Side-chain swaps in a minibinder against NIF3

The target is the bacterial NGG1p interacting factor NIF3.

Target sequence: MYKLIFYVPIDACEIVKSAIFATGAGTLGNYSNCCWQVLGEAKFIPTGNANPYIGIANEPETVAEYRVEILCTELDIELAVAALLNTHPYEKPAFEVYHPEEKYFSLYTQAL

Starting minibinder sequence: EKRLKMRFAAKRAGSDDPNDLVPFEISIKPSFVDAYIERAEELLANLEAAGEENSDMGKFFSTIYNAIVAHKAELEAQ

Computed backbone of the complex, before any changes:
């Protein structure tokens, strides 16, 4: 099992999630479209010759974004990341893939 | 097990520009090739039943499916 974590602007969150879920990602037993998400703020200062999607070079920016977590099998993860990259509004979206300790993950899943 | 790497590009979802291509790589275990094919066939069948086979998502998964099938066929021809 893998955990896909990505950061997405509010307006794109459901579109990106829909593409990821279409791969089969986020299926936990009899539950589909499973995720956890939290609204937060992305903060950054574009520097030098940056061509930012949002903001002005050398000025602080704050963008409201969701941090989304989706559990993926080995069969799902490659297609899920591809769907993320294909649908995300940013050319270089922030995302991470984790491989949790499997023996503890199975115990956690059983509790659901 | 050594993974198979396949590179391809698909049009960015929602873009009106047919040349707005997103490059990606899929890295799969050889033992999962048939499972990936089966999964892609199920996804495409579900999209067809919804009338979305020619949507950006349908074209995206068709591109992936065709690449995996072509790779498997190439290996079997050797």
């Amino acid at each position: 099992m893998y955990k896909l974590i990505f950061y997405v602007p509010i307006d794109a969150c459901e579109i990106v999630k829909s593409a990821i879920f279409a791969t089969g990602a986020g299926t936990l037993g009899n539950y589909s479209n499973c995720c956890w998400q939290v609204l937060g703020e992305a903060k950054f200062i574009p520097t030098g010759n940056a061509n930012p999607y949002i903001g002005i070079a050398n000025e602080p920016e704050t963008v409201a974004e969701y941090r989304v977590e989706i559990l993926c099998t080995e069969l799902d993860i490659e297609l899920a990341v591809a769907a993320l990259l294909n649908t995300h509004p940013y050319e270089k979206p922030a995302f991470e893939v984790y491989h949790p300790e499997e023996k503890y993950f199975s115990l956690y899943t059983q509790a659901l | 097990e050594k993974r198979l790497k396949m590179r391809f590009a698909a049009k960015r979802a929602g873009s009106d520009d047919p040349n707005d291509l997103v490059p990606f790589e899929i890295s799969i275990k050889p033992s999962f090739v048939d499972a990936y094919i089966e999964r892609a066939e199920e996804l495409l069948a579900n999209l067809e039943a919804a009338g979305e086979e020619n949507s950006d998502m349908g074209k995206f998964f068709s591109t992936i499916y065709n690449a995996i099938v072509a790779h498997k066929a190439e290996l079997e021809a050797q």

Every structure and binding outcome here is a computational prediction, and none comes from an experiment.

Trial 1 makes the swap L43I in the binder's first helix. All told, the L43I variant is predicted to bind more strongly than the starting design. Leucine rests against target A22 and T23, whereas isoleucine keeps only T23. Elsewhere, binder Y36 picks up target E78, while a few other contacts fade. These changes do not readily explain the gain, though isoleucine's shape may simply fit better beside T23. This variant becomes the current lead.

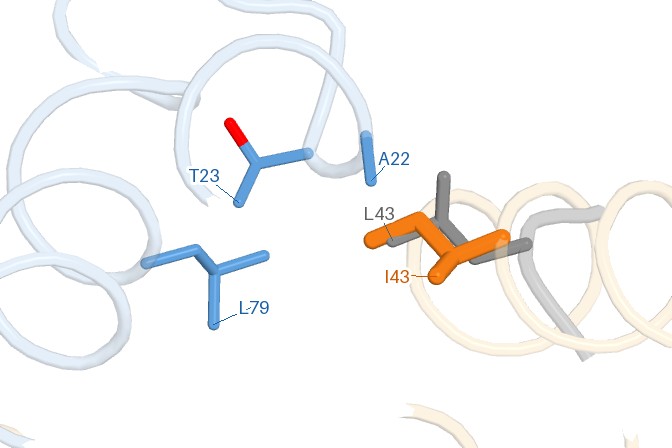
L43I beside target A22, T23 and L79, with the old side chain in gray, the new one in orange and target residues in blue. Only one of the repeated predictions is pictured each time, with dashes for its possible hydrogen bonds; the description keeps to bonds found in a majority of the models.

Trial 2 applies F32M+R39K, both in the first helix. Predicted binding with this pair improves. Binder F32 touches only target E74, while the flexible methionine also reaches target L75. Lysine at 39 does the same work as arginine: it forms a salt bridge with target D76, hydrogen-bonds to the backbone of target T23 and lies against L75. The added nonpolar contact at 32 is a plausible cause, but the swaps are not tested separately. Both are carried forward.

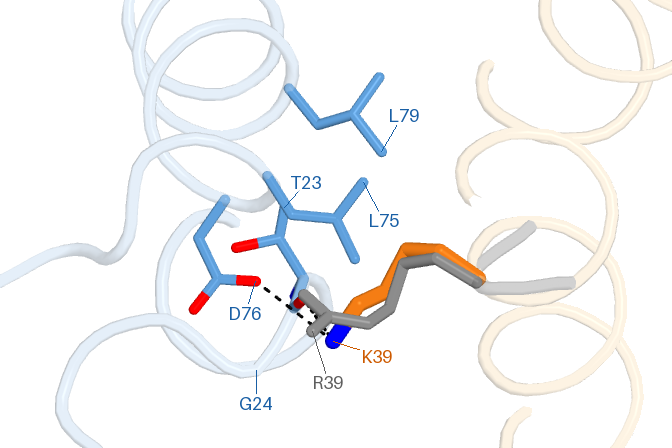
R39K among target T23, G24, L75, D76 and L79.

Trial 3 combines A13F+M32E+M57Y+A73R. The computed result is a loss in binding relative to the current lead. Glutamate at binder position 32 still touches target L75 but brings a negative charge close to target E74, which may repel it. Binder F13 and Y57 keep the partners of the residues they replace, and position 73 has no lasting contact either way. Binder K11 also loses its backbone hydrogen bond to target N86, so the blame cannot be pinned on one change.

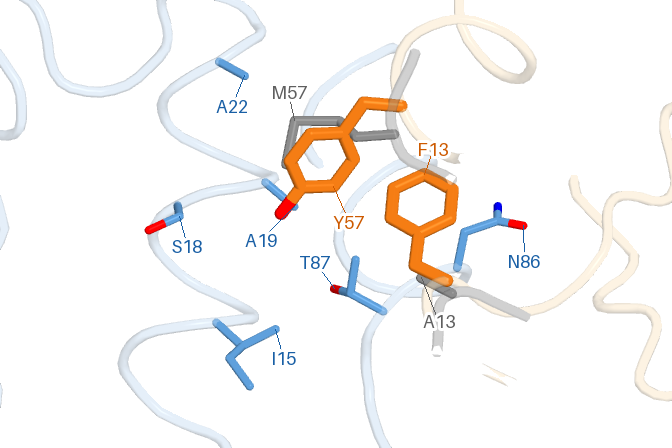
A13F and M57Y with target I15, S18, A19, A22, N86 and T87.

Trial 4 tests F61D in the second helix. Under F61D, the interface is expected to become much weaker. The binder's phenylalanine sits against target T23, and aspartate finds no stable partner. Since this swap comes alone, the loss belongs to it. The likely reason is that a short, charged group leaves a gap where the ring was and is costly to shield from water.

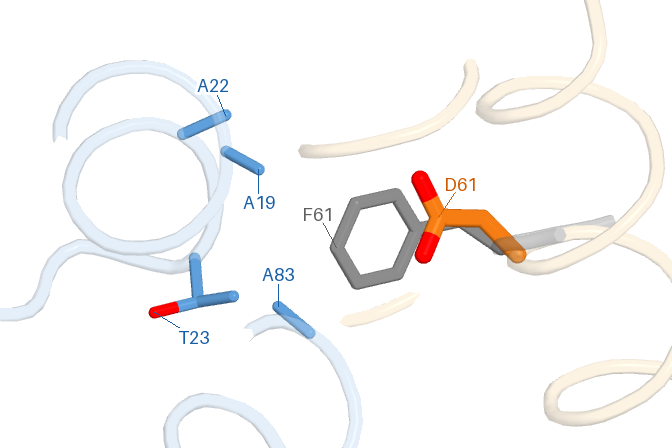
F61D near target A19, A22, T23 and A83.

Trial 5 pairs a swap in the second strand with one in the first helix, F24V+I43T. The variant shows essentially unchanged binding in the model. Valine keeps target A82 but cannot reach target L85 as phenylalanine does. Threonine touches target A22 as well as T23, and binder N46 gains a hydrogen bond to the A22 backbone. Small gains and losses may cancel, and the current lead stays.

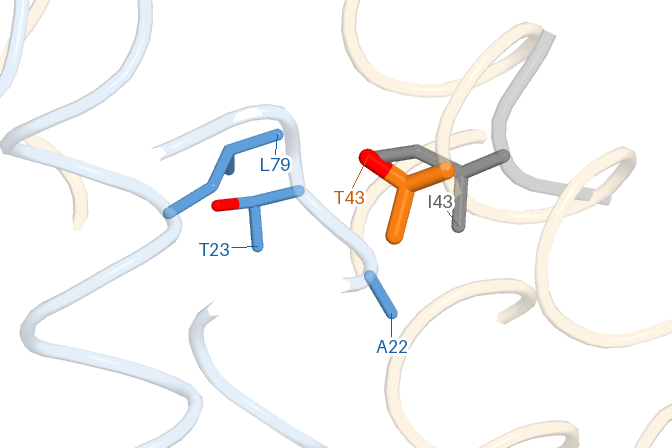
I43T next to target A22, T23 and L79.

Trial 6 changes both helices with K39Q+F60H. All told, this variant is predicted to bind far more weakly. It cannot be placed reliably on the target, so there are no new contacts to interpret. In the current lead, binder K39 pairs with target D76, and binder F60 covers target A82 and N86. Removing the charge from one and making the other more polar may undermine two parts of the interface at once.

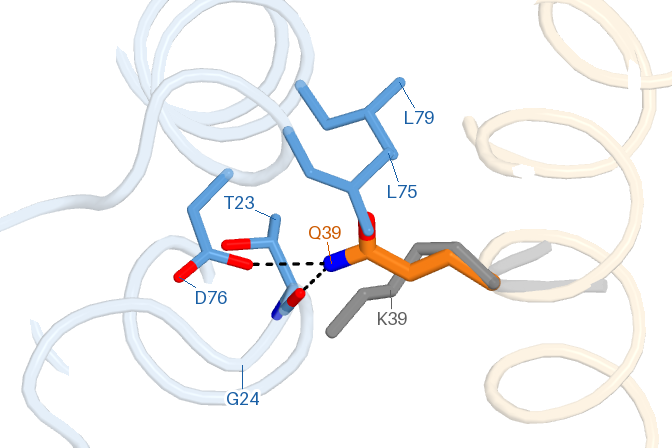
K39Q shown with target T23, G24, L75, D76 and L79.

Trial 7 makes the single swap M57I in the second helix. Modelled binding with M57I worsens. Both side chains touch target A19, so the contacts alone do not explain the drop. One possibility is that this spot suits a long, flexible side chain better than one that branches next to the backbone.

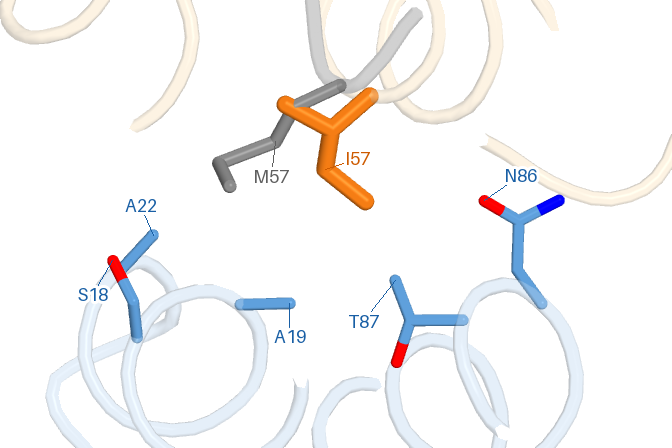
M57I near target S18, A19, A22, N86 and T87.

Trial 8 tries K39L+I43Q in the first helix. The predicted result is a large loss in binding against the current lead. Leucine at 39 meets target L75 and L79, but it can form neither the salt bridge to target D76 nor the hydrogen bond to the backbone of target T23. Glutamine at 43 also leaves T23, touching target A22 instead, and binder K11 and A13 each lose a contact with target N86. New contacts apparently fail to make up for these.

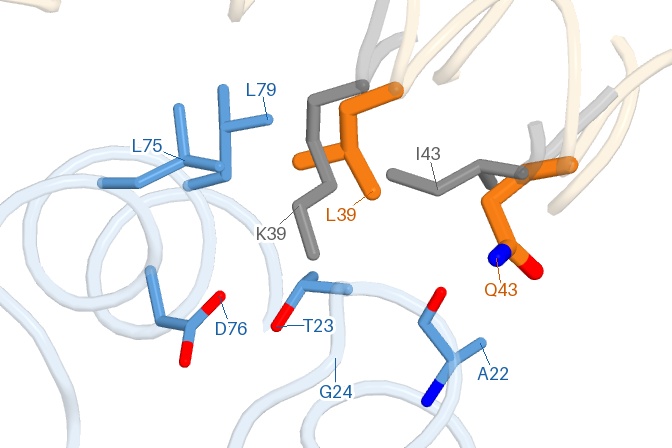
K39L and I43Q with target A22, T23, G24, L75, D76 and L79.

Trial 9 introduces F24W+F60T. Under these swaps, the modelled interface becomes far weaker. Tryptophan at 24 touches target A82 and L85, just as phenylalanine does. Threonine at 60 trades a ring's contact with target A82 and N86 for a hydrogen bond to N86. That bond may be poor compensation for lost nonpolar surface, although the bulk of tryptophan could also contribute.

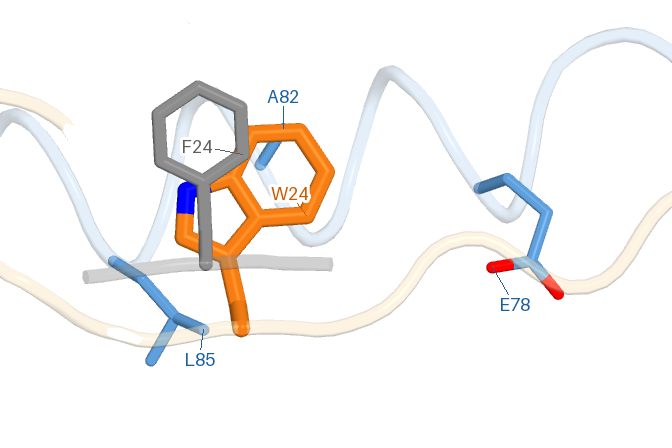
F24W beside target E78, A82 and L85.

Trial 10 alters a loop and the first helix with A13Q+I43Y. The variant shows sharply reduced binding in the prediction. Binder Q13 keeps the backbone hydrogen bond with target N86 and the contact with target T87, but no longer nestles against N86. Tyrosine at 43 shifts from target T23 to A22, as glutamine does in trial 8. Both sites may prefer compact residues, though neither swap is isolated.

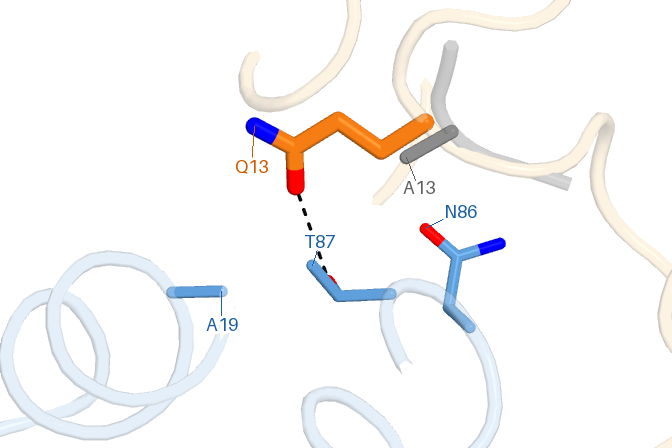
A13Q with target A19, N86 and T87.

Trial 11 combines F24V+K29D+K39Q+M57V. Taken together, these swaps are predicted to weaken binding greatly. Aspartate at 29 gives up the salt bridge to target E74, and glutamine at 39 reduces the one with target D76 to a neutral hydrogen bond. Binder V24 loses target L85, binder V57 only grazes target A19 and T87, and binder M32 comes away from target E74 and L75. The loss probably reflects weaker charge pairing and looser packing together.

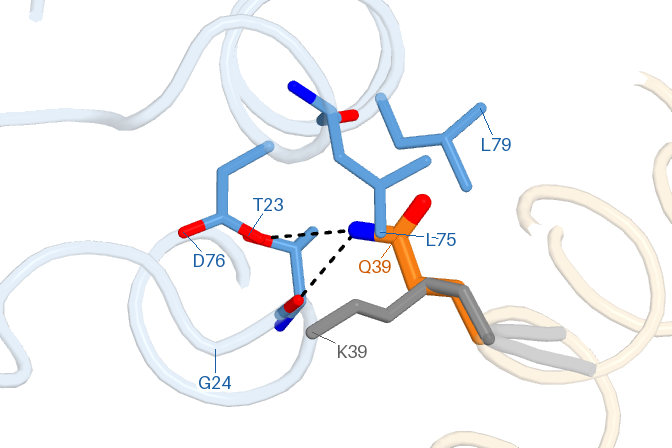
K39Q facing target T23, G24, L75, D76 and L79.

Trial 12 applies K29A+K39R to the current lead, still the design from trial 2. Computed binding with this pair improves. Alanine at loop position 29 drops the salt bridge to target E74, while arginine keeps all of lysine's contacts with target T23, L75 and D76. Binder I26 also regains target E78. The contacts give no clear reason for the gain, though arginine's broad charged tip may span D76 and the T23 backbone more comfortably. Both swaps enter the current lead.

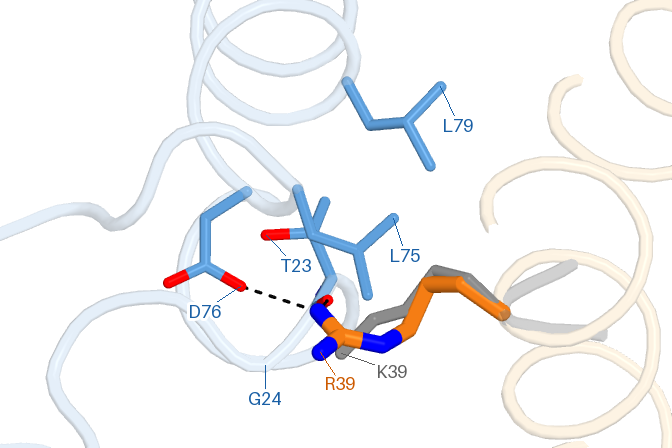
K39R surrounded by target T23, G24, L75, D76 and L79.

Trial 13 makes F24I+I26M+A29K+I64L. The predicted result is a gain in binding over the current lead. In the second strand, binder F24 had come to lie on target L85 and N86; isoleucine sits on target A82 instead, and binder V22 takes up L85 and N86. Methionine at 26 keeps target E78 and extends to target L79, which position 64 touches both before and after its swap. Lysine at 29 restores the salt bridge to target E74.

Binder R39 now reaches L79 too. Closer nonpolar packing around that residue may outweigh the losses, which include a salt bridge from binder R3 to target E78. No single swap can be credited, and all four are carried forward.

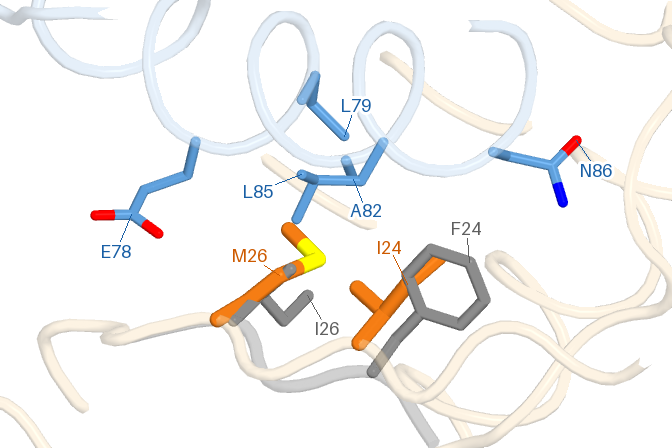
F24I and I26M along target E78, L79, A82, L85 and N86.

Trial 14 tests A10H+L64Y, in the first strand and second helix. Under this pair, the interface is expected to weaken. Position 10 only brushes target N86 with either residue. Tyrosine at 64 still meets target L79, as binder F61 now does, but binder Y36 and R39 lose hold of it, and Y36 also leaves target E78. The larger ring may be crowding its neighbors.

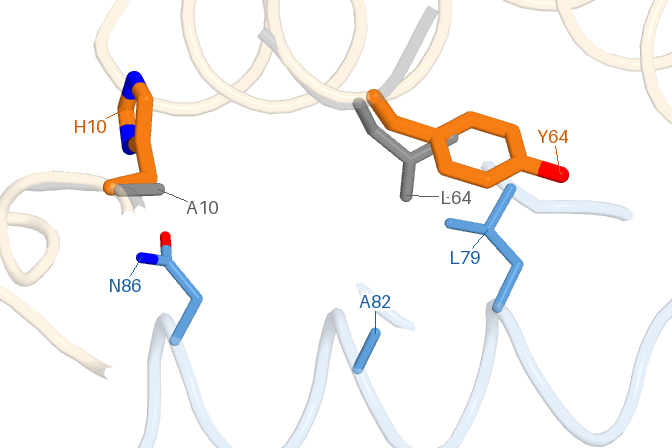
L64Y and A10H near target L79, A82 and N86.

Trial 15 tries Y36F+M57Q, one swap in each helix. The variant shows about the same predicted binding as the current lead. Phenylalanine at 36 keeps tyrosine's contacts with target L75, E78 and L79, suggesting that the ring matters more than the hydroxyl. Glutamine at 57 stays on target A19 and hydrogen-bonds to target S18, which methionine simply touches. This fits the idea that a long, flexible side chain suits the position. Neither swap is kept.

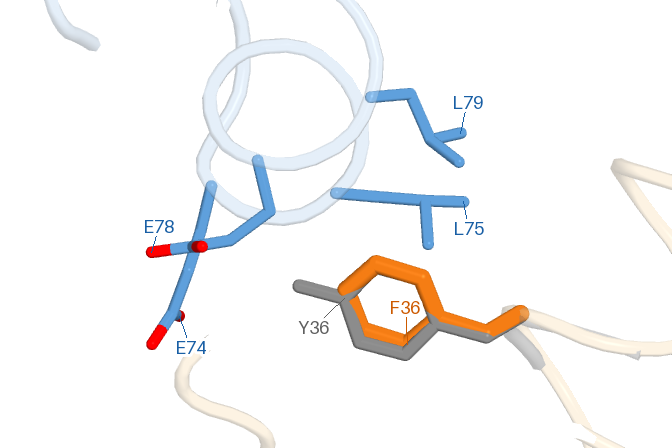
Y36F against target E74, L75, E78 and L79.

Trial 16 changes a loop and the second strand with R12Y+M26W. All told, the variant binds far more weakly in the model. Tryptophan at 26 leaves target L79 for A82 and adds a hydrogen bond to the backbone of target E78, while position 12 makes only glancing contact before and after. The binder shifts on the target, bringing its F8 onto target A82 and L85. Binder K11 and A13 lose their backbone hydrogen bonds to target N86, and binder R3 loses its salt bridge to target E74. The bulky tryptophan may be forcing this movement, although R12Y cannot be ruled out.

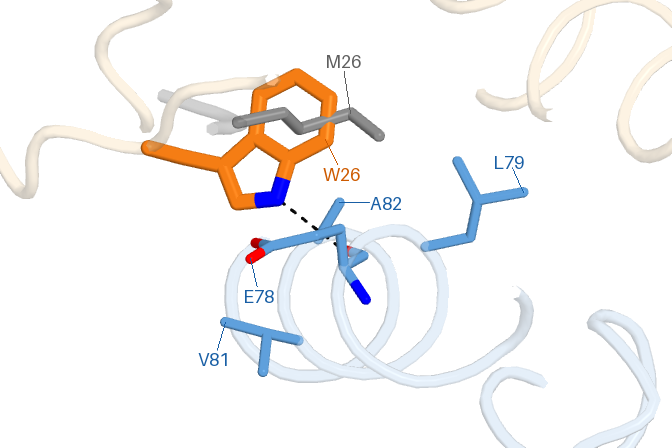
M26W beside target E78, L79, V81 and A82.

The best design overall comes from trial 13. It differs from the start by F24I+I26M+F32M+L43I+I64L, with K29 and R39 back as they began. It is predicted to bind far better than the starting design, and its interface is modelled with confidence.

Final sequence: EKRLKMRFAAKRAGSDDPNDLVPIEMSIKPSMVDAYIERAEEILANLEAAGEENSDMGKFFSTLYNAIVAHKAELEAQ

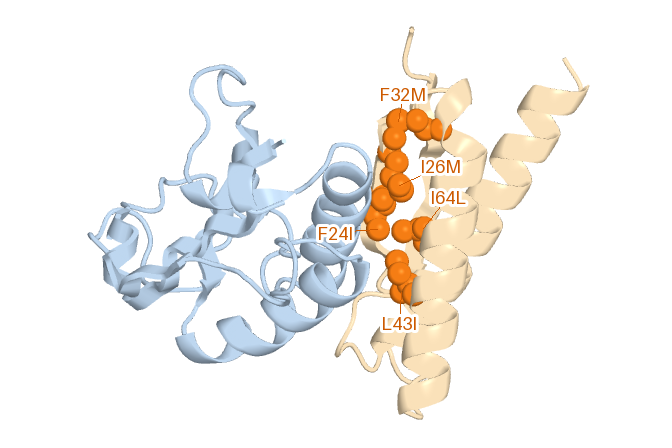
The whole final complex, with the target in pale blue, the binder in pale orange and side chains that differ from the start as orange spheres.

Against this target, the predictions favor a well-fitted nonpolar surface over target L75, L79, A82 and L85, supplied by binder V22, I24, M26, M32, Y36, F60 and L64. Flexible methionines suit positions 26 and 32, medium aliphatic residues suit 24 and 64, and aromatic rings suit 36 and 60. Facing target S18, A19, A22 and T23, single swaps give the clearest guidance: isoleucine over leucine at binder position 43, methionine over isoleucine at 57, and phenylalanine far over aspartate at 61.

Around that surface, the predictions favor a long, positive side chain at binder position 39 to reach target D76 and the T23 backbone, along with intact backbone hydrogen bonds from binder K11 and A13 to target N86. Binder R3 and K29 complement target E74, although K29 appears dispensable.

The changes to avoid, mostly inferred from combined swaps, are acidic residues near target E74, loss of the charge at binder position 39, polar replacements for F60 or F61, and bulky rings at 26, 43 or 64.